# A helical minibinder against a cyanobacterial cyclic nucleotide-binding protein

The surface this binder covers runs along the last helix of a cyanobacterial cyclic nucleotide-binding protein and across the neighbouring strands and loops. It mixes aliphatic and aromatic side chains with several acidic ones. The binder has 67 residues in three helices, with helix 3 lying along the site.

Target sequence: MSEPVKTVEIFQKSSSPLTYVAGQTIFEEGETGSVMYGIIQGEVELVVDGKVVETITAGDVFGEGALVQPEHDRASTAIAKTDCIIACLDRERFLFAIENTPMFAIDVLRSYSNRARRLKRMVAFYLQ

Starting binder: NRKERRKMKKELFDNEMKRIEKANDEELREMKKYFKKAVKESEFGDVYLVLYMLVYTELIMRGIAAL

Here is the predicted structure of the unmutated complex.
């Protein structure tokens, strides 16, 4: 029932969006994080050791690791690939969204399951 | 030769994926740390980069499921 666009709508009701220009760093690998992000418009690249490992598009989320893992450090660098409009959720609002809109949790899980599939296909491509 | 290196990469990836599937959260965190270091230190750093991200992704999904 839920789609990535609907998932990000929760972010828009909860906070004022921020703008980023193409090339701008949103957070760096190793930083302590306290929010997750939803992309309203644009694309974001996740980078590890200088290599792009994923591209996140409008309607999708990133950065929730800081909210759901005991370690609050960022596992990757997030860089705006294009000009972006992005909203964020802190832990309190993230938990509220899960409690009051359980499909939000399902949508985030689905997003991550799809990312795992893409990562596995990336290895197959590298092995050619 | 190239064929042997491809076989070694595939065996590495397949073996580590089996370990990831069976690991508990503590073991996954140890794997994540090891794989991250191996990205720069191993001749197969490209495989370890993907493994690092797969372990991270698995930990995220488990963390959300536990809420």
């Amino acid at each position: 029932m839920s789609e990535p666009v609907k998932t990000v709508e929760i972010f828009q009701k909860s906070s004022s969006p921020l703008t980023y220009v193409a090339g701008q760093t949103i957070f760096e690998e190793g930083e302590t994080g306290s929010v997750m992000y939803g992309i309203i418009q644009g694309e974001v690249e996740l980078v590890v050791d200088g290599k792009v490992v994923e591209t996140i598009t409008a309607g999708d989320v990133f950065g929730e690791g800081a909210l759901v893992q005991p370690e609050h450090d960022r596992a990757s660098t997030a860089i705006a690939k294009t000009d972006c409009i992005i909203a964020c959720l802190d832990r309190e609002r993230f938990l509220f969204a899960i409690e009051n809109t359980p499909m939000f949790a399902i949508d985030v899980l689905r997003s991550y399951s799809n990312r795992a599939r893409r990562l596995k296909r990336m290895v197959a491509f590298y092995l050619q | 030769n190239r064929k042997e290196r491809r076989k070694m990469k595939k065996e590495l990836f397949d073996n580590e994926m089996k370990r990831i599937e069976k690991a508990n959260d503590e073991e996954l965190r140890e794997m994540k740390k090891y794989f991250k270091k191996a990205v720069k230190e191993s001749e197969f750093g490209d495989v370890y980069l993907v493994l690092y991200m797969l372990v991270y992704t698995e930990l995220i999904m488990r963390g959300i499921a536990a809420l």

All structures and binding outcomes here are computed predictions, not measurements. Each variant is built from, and compared with, the best design so far, which I call the reference.

## Helix 3 and its nonpolar face

The first swap is M53L, where the binder's methionine rests against target Val53 and Leu119. The binder with M53L is a predicted hit comparable to the reference, which stays in place. Leucine reaches the same partners, so either nonpolar side chain seems to serve.

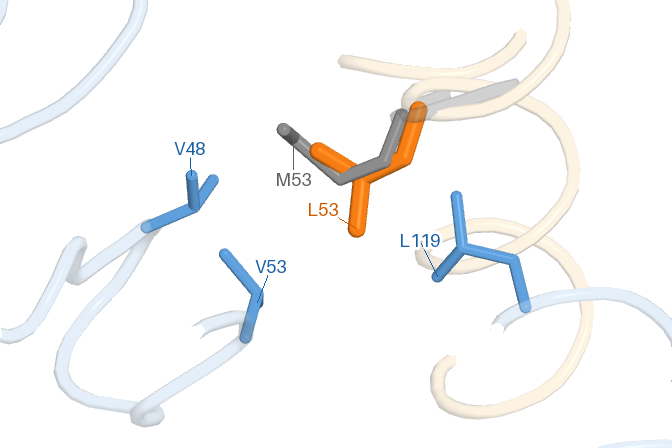
M53L beside target Val48, Val53 and Leu119, with the old side chain gray, the new one orange and target residues blue. Each close-up shows one of several predicted models, with close polar atoms joined by dashes; only those that persist from model to model count as bonds in the text.

Next come R6Q, I64L and L67K. Binder Arg6 grazes the target's tail, Ile64 sits against target Val108 and Leu109, and Leu67 against target Phe94 and Leu95. The variant behaves as a severely compromised binder in the prediction, with no reliable placement. A lysine on a greasy patch is a plausible culprit, but the swaps cannot be separated.

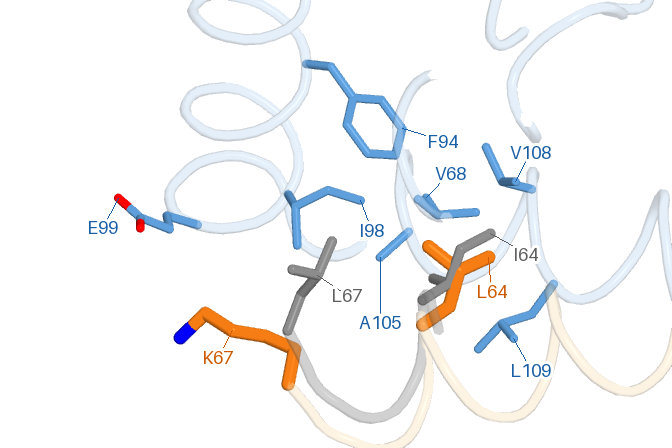
I64L and L67K near target Val68, Phe94, Val108 and Leu109.

Another variant combines L49Y, L54M and I64L. Binder Leu49 lies on target Val48, Lys51 and Val53, Leu54 on target Ala116, Leu119 and Lys120, and Ile64 is as before. The combination greatly weakens predicted binding, and the pose becomes uncertain. All remain largely nonpolar, so I suspect shape, perhaps the bulk of tyrosine against the strands.

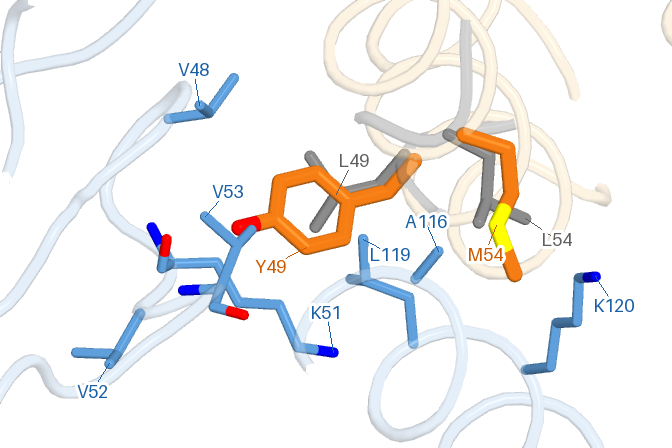
L49Y and L54M, laid onto the earlier pose, with target Val48, Lys51, Val53, Ala116 and Leu119.

M61D replaces a methionine that meets target Leu109, Tyr112 and Ser113. Put simply, the binder is predicted to stick far less tightly. No dependable complex emerges, probably because a carboxylate here gives up nonpolar contact and sheds water with no positive partner to compensate.

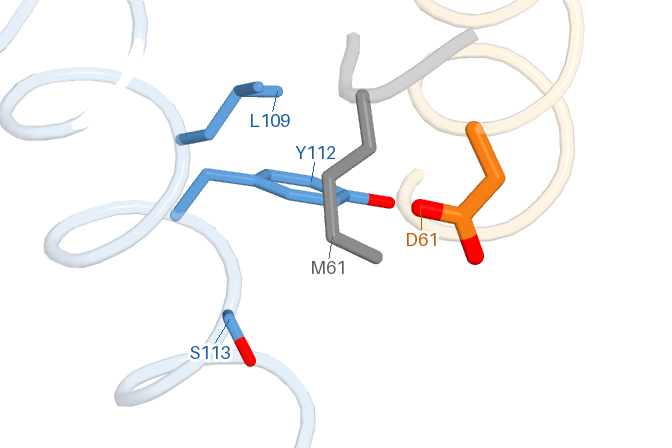
M61D beside target Leu109, Tyr112 and Ser113.

## The acidic loops and the target's last helix

K36R, M53L and I60D arrive together. Binder Lys36 pairs with target Glu29 and Asp49, Met53 touches target Val53 and Leu119, and Ile60 lies against target Gly65, Val68 and Tyr112. This binder is a stronger predicted hit and becomes the reference, carrying all three swaps forward. Arg36 keeps the salt bridge to target Glu29, Leu53 keeps the old contacts, and Asp60 hydrogen-bonds to target Gln69 and Tyr112. Those bonds may satisfy polar groups that isoleucine could not. M53L was neutral alone, but the other two are not separated.

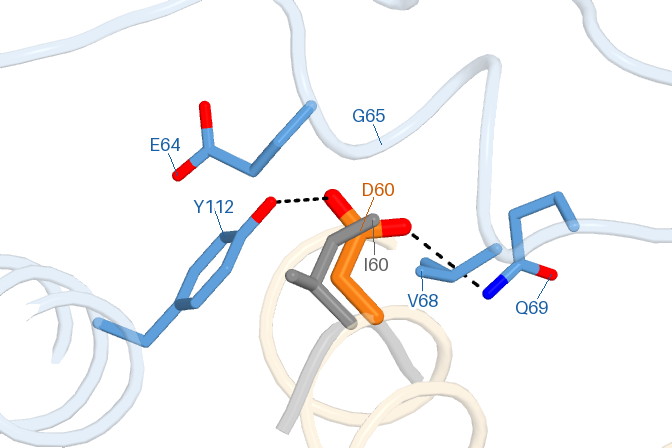
I60D among target Gly65, Val68, Gln69 and Tyr112.

V50A shortens a binder valine seated on target Leu119 and Val123. The variant is modelled as a compromised binder. Alanine only brushes target Val123, so the missing methyl groups probably leave a gap against the helix.

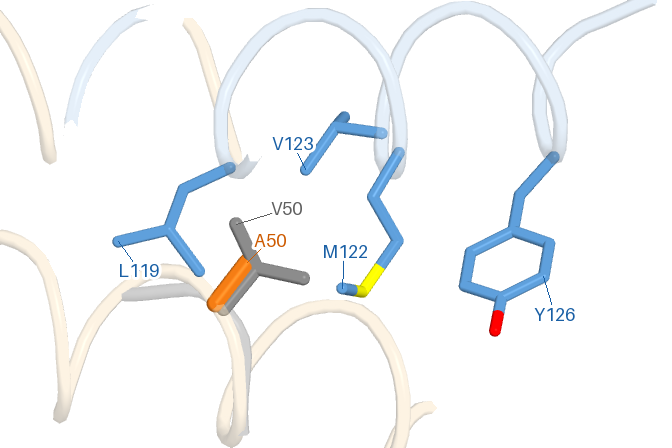
V50A facing target Leu119, Met122, Val123 and Tyr126.

In R6Y with L54R, the outgoing Arg6 hydrogen-bonds to the backbone of target Gln128, and Leu54 covers target Ala116, Leu119 and Lys120. The pair sharply weakens predicted binding, leaving no trustworthy pose. Arginine would put charge on a nonpolar patch and close to target Lys120, though R6Y may share the blame.

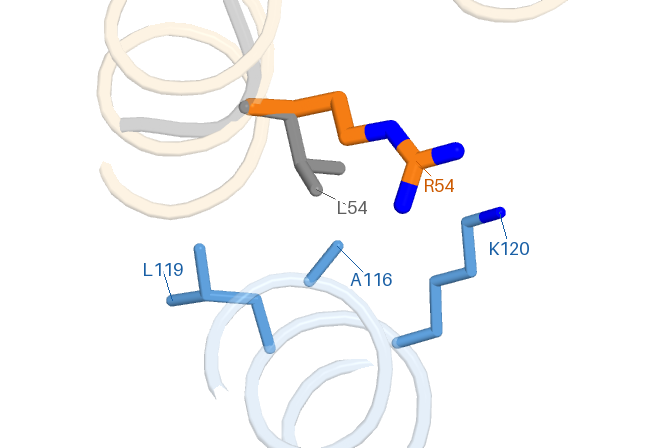
L54R, laid onto the earlier pose, with target Ala116, Leu119 and Lys120.

## The ends of helix 3 and its polar neighbours

The next set is D46T, G63Y and I64L. Binder Asp46 leans on target Tyr126, Gly63 just reaches target Val68, and Ile64 nestles among target Val68, Val108, Leu109 and Tyr112. The binder is expected to stick much less tightly. Thr46 keeps its contact, Tyr63 meets target Val68 and hydrogen-bonds to target Arg91, and Leu64 trades target Val68 and Val108 for Phe94. The new contacts do not explain so large a loss. I64L has now featured in three steep declines, though never alone.

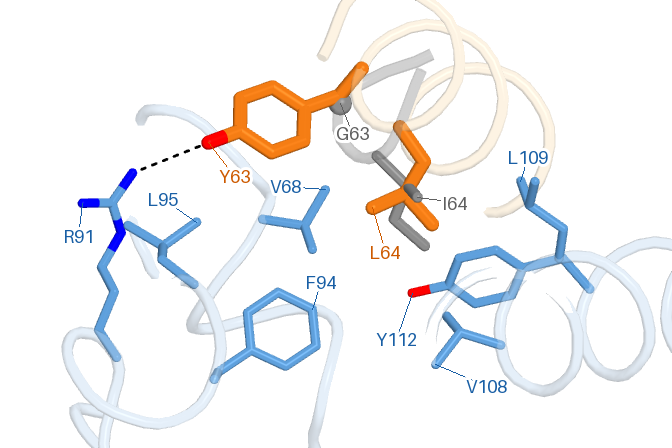
I64L and G63Y with target Val68, Arg91, Phe94, Leu109 and Tyr112.

R29Q, Y52Q and L67V follow. Binder Arg29 forms a salt bridge with target Glu71, and Leu67 touches target Leu95. Binder Tyr52 lies on target Val48 and hydrogen-bonds to target Glu29 and the Ala75 backbone. This is a far weaker predicted hit than the reference, and its position cannot be settled. Losing a charge pair and an anchored ring together could account for that.

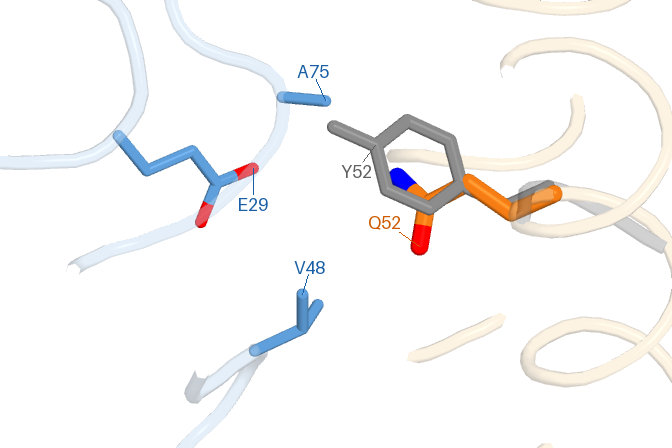
Y52Q, laid onto the earlier pose, with target Glu29, Val48 and Ala75.

D60E lengthens the binder aspartate that hydrogen-bonds to target Gln69 and Tyr112. The variant behaves as a poorer binder in the model. Glutamate gains a salt bridge to target Arg115 and contacts with target Gly65 and Val68, but loses those hydrogen bonds. The charge is unchanged, so the extra methylene probably carries the carboxylate past its best position.

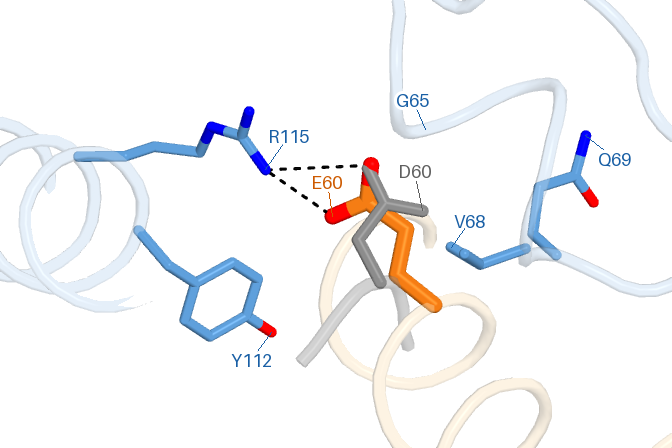
D60E among target Val68, Gln69, Tyr112 and Arg115.

## The centre of the site

E30A and T57Q change binder Glu30, which has no persistent target contact, and Thr57, which touches target Tyr112. Together they strengthen predicted binding, and both pass into the new reference. Ala30 still makes no contact, while Gln57 stretches along target Arg115, Ala116 and Leu119. That longer reach is the likelier cause, although alanine could help by stabilizing helix 2 or removing negative charge.

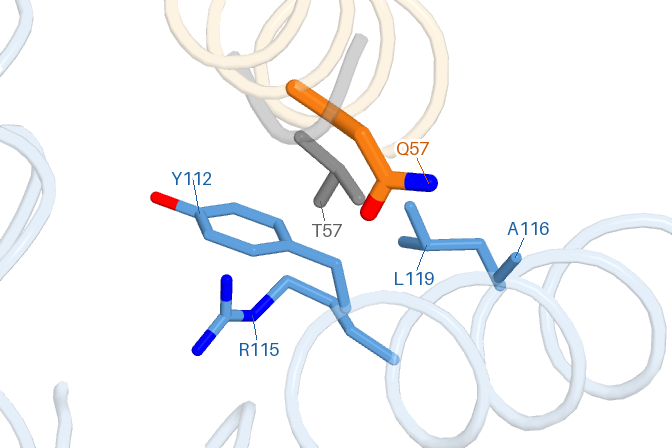
T57Q beside target Tyr112, Arg115, Ala116 and Leu119.

Y56D comes paired with M61F. Binder Tyr56 lies against target Gln69, Asp73 and Ala75, hydrogen-bonding to Asp73, while Met61 touches target Tyr112. The binder is predicted to stick about as before, so the reference stands. Asp56 hydrogen-bonds to target Gln69, and Phe61 contacts target Leu109 instead of Tyr112. Both swaps could be neutral, or they could cancel.

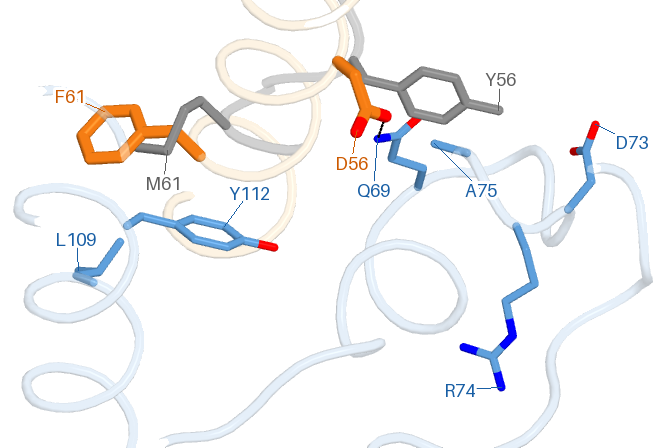
Y56D and M61F with target Gln69, Asp73, Ala75, Leu109 and Tyr112.

Y56D alone removes the same tyrosine from target Gln69, Asp73 and Ala75. The result is a stronger predicted hit, and Asp56 joins the reference. It engages target Gln69 through side-chain and backbone hydrogen bonds and still touches target Ala75, although binder Lys32 loses its salt bridge to target Asp73. A short polar group apparently suits this loop better than a ring. The comparison also suggests that M61F offset the gain, perhaps by giving up target Tyr112.

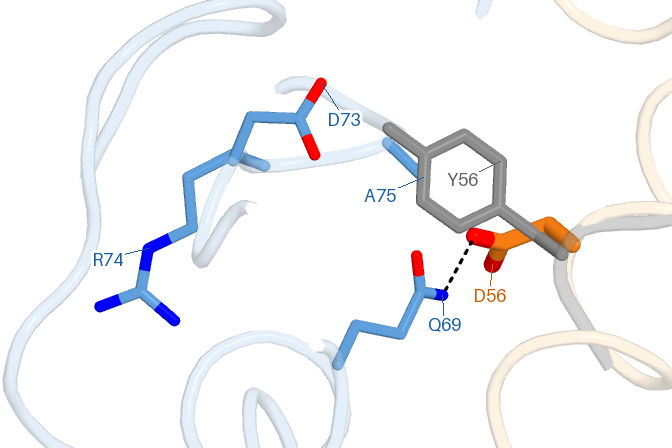
Y56D beside target Gln69, Asp73, Arg74 and Ala75.

## The strand edge and the target's tail

V47W, L53F and L59R each enlarge a binder side chain. Val47 touches target Leu127, Leu53 sits among target Val53, Leu119 and Met122, and Leu59 rests on target Gln69. The variant is computed to be a compromised binder. Trp47 moves to target Tyr126, Phe53 exchanges target Met122 for Val48, and Arg59 hydrogen-bonds to target Gln69 and the Pro70 backbone. Helix 2 loses contacts with target Val48 and Asp49, so the added bulk may be nudging it away.

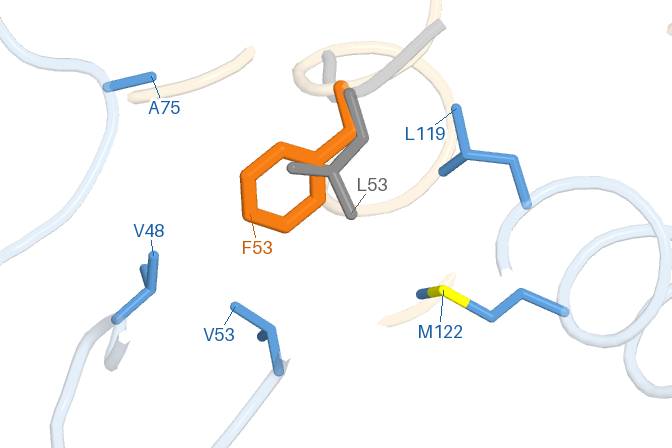
L53F among target Val48, Val53, Leu119 and Met122.

V39I and Y52F alter binder Val39, which touches target Asp49, and Tyr52, whose hydroxyl is held by target Glu29 and the Ala75 backbone. The pair weakens predicted binding. Ile39 keeps its contact and Phe52 still lies on target Val48 and Ala75, but the hydrogen bonds are gone, which makes the hydroxyl my main suspect.

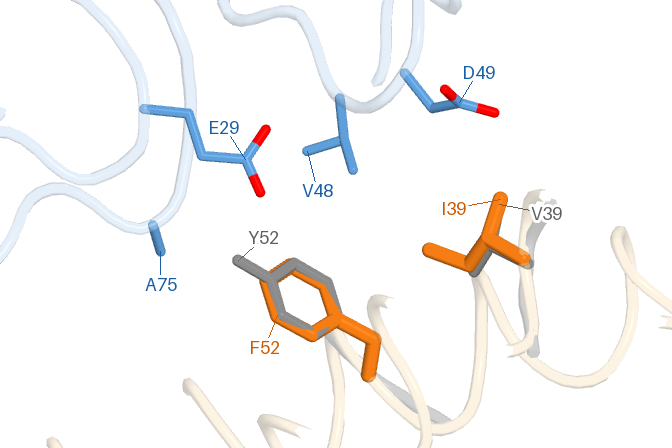
Y52F and V39I with target Glu29, Val48, Asp49 and Ala75.

R6L and L54A replace binder Arg6, against target Gln128, and Leu54, against target Leu119. Put simply, the binder is expected to stick far less tightly. Neither new residue holds a lasting contact, the pose shifts, and binder Arg29 loses its salt bridge to target Glu71. Leu54 may help seat helix 3, but Arg6 could matter too.

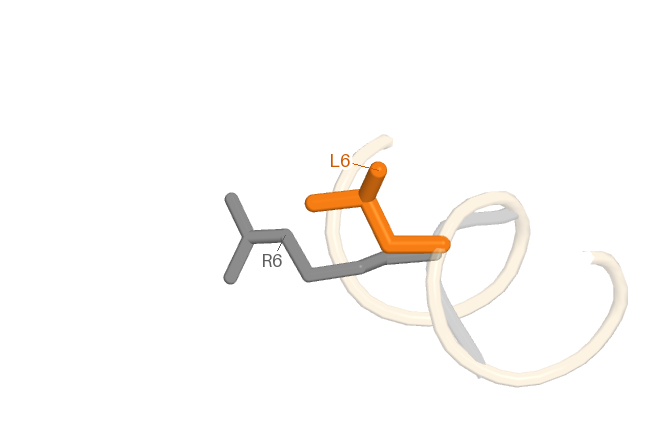
R6L, with the old binder laid onto the new pose and no target residue close enough to draw.

A38M changes a helix 2 alanine with no regular target contact. This binder is a comparable predicted hit, and the reference is retained. Methionine does not engage the target either, which probably explains the indifference.

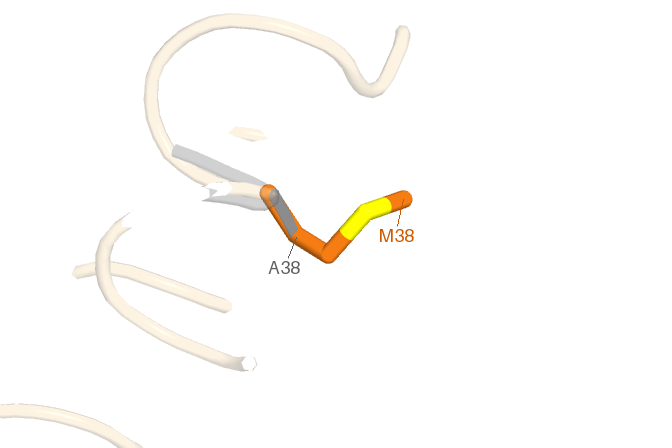
A38M, with no target residue close enough to draw.

K9E, Y52F and L54Y come as a group. Binder Lys9 hydrogen-bonds to the backbone of target Tyr126 and touches target Leu127, Tyr52 bonds to target Glu29 and Ala75, and Leu54 rests on target Leu119. The variant behaves as a weaker binder in the prediction. Glu9 touches target Tyr126 without the hydrogen bond, Phe52 again lacks its polar links, and Tyr54 only skims target Leu119 and Val123. Any of these losses could contribute.

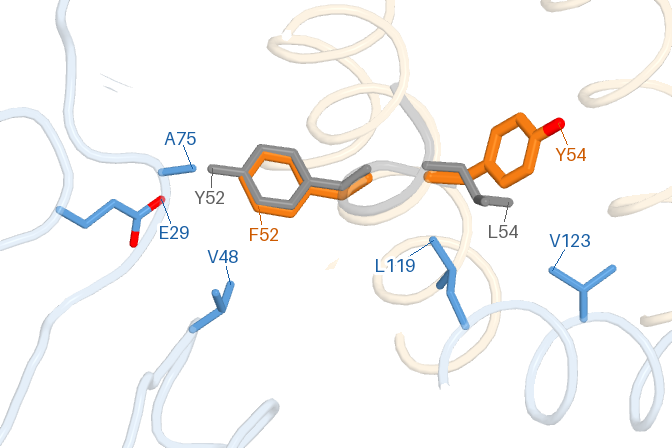
Y52F and L54Y with target Glu29, Val48, Ala75, Leu119 and Val123.

## The whole interface

The best design carries E30A, K36R, M53L, Y56D, T57Q and I60D. Its modelled interface is confident, and it is predicted to bind far better than the starting binder.

Final binder: NRKERRKMKKELFDNEMKRIEKANDEELRAMKKYFRKAVKESEFGDVYLVLYLLVDQELDMRGIAAL

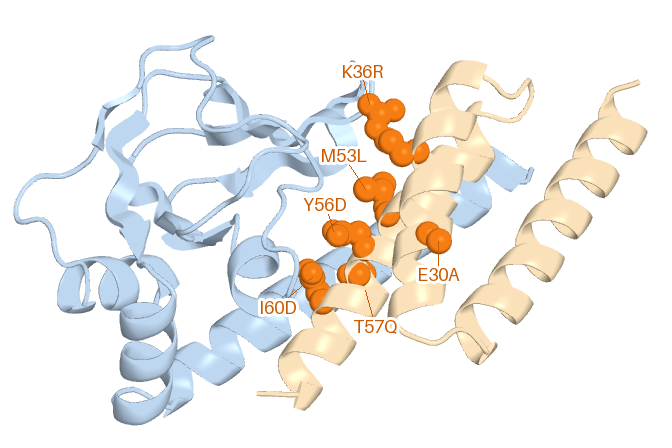
The final complex, with the target pale blue, the binder pale orange and side chains that differ from the start as orange spheres.

The predictions favor a helix 3 that is nonpolar where it meets the target's strands and last helix. That means leucine at binder positions 49 and 54, valine at 50, leucine or methionine at 53, methionine at 61 and isoleucine at 64. Single swaps support 50, 53 and 61; the others rest on combined changes.

Around target Gln69, the predictions favor short hydrogen-bonding side chains, with aspartate at binder positions 56 and 60. In the final model Asp60 also bonds to target Tyr112 and pairs with target Arg115, beside which binder Gln57 lies. Binder Tyr52 appears to need its hydroxyl as well as its ring. At the rim, binder Arg29 and Arg36 answer target Glu71 and Glu29, while Arg6, Lys9 and Phe13 cover the target's tail.

The clearest things to avoid are an acid at binder position 61, alanine at 50 and the longer glutamate at 60. Swaps at 6, 54 and 64 also accompany predicted losses every time, though always alongside other changes.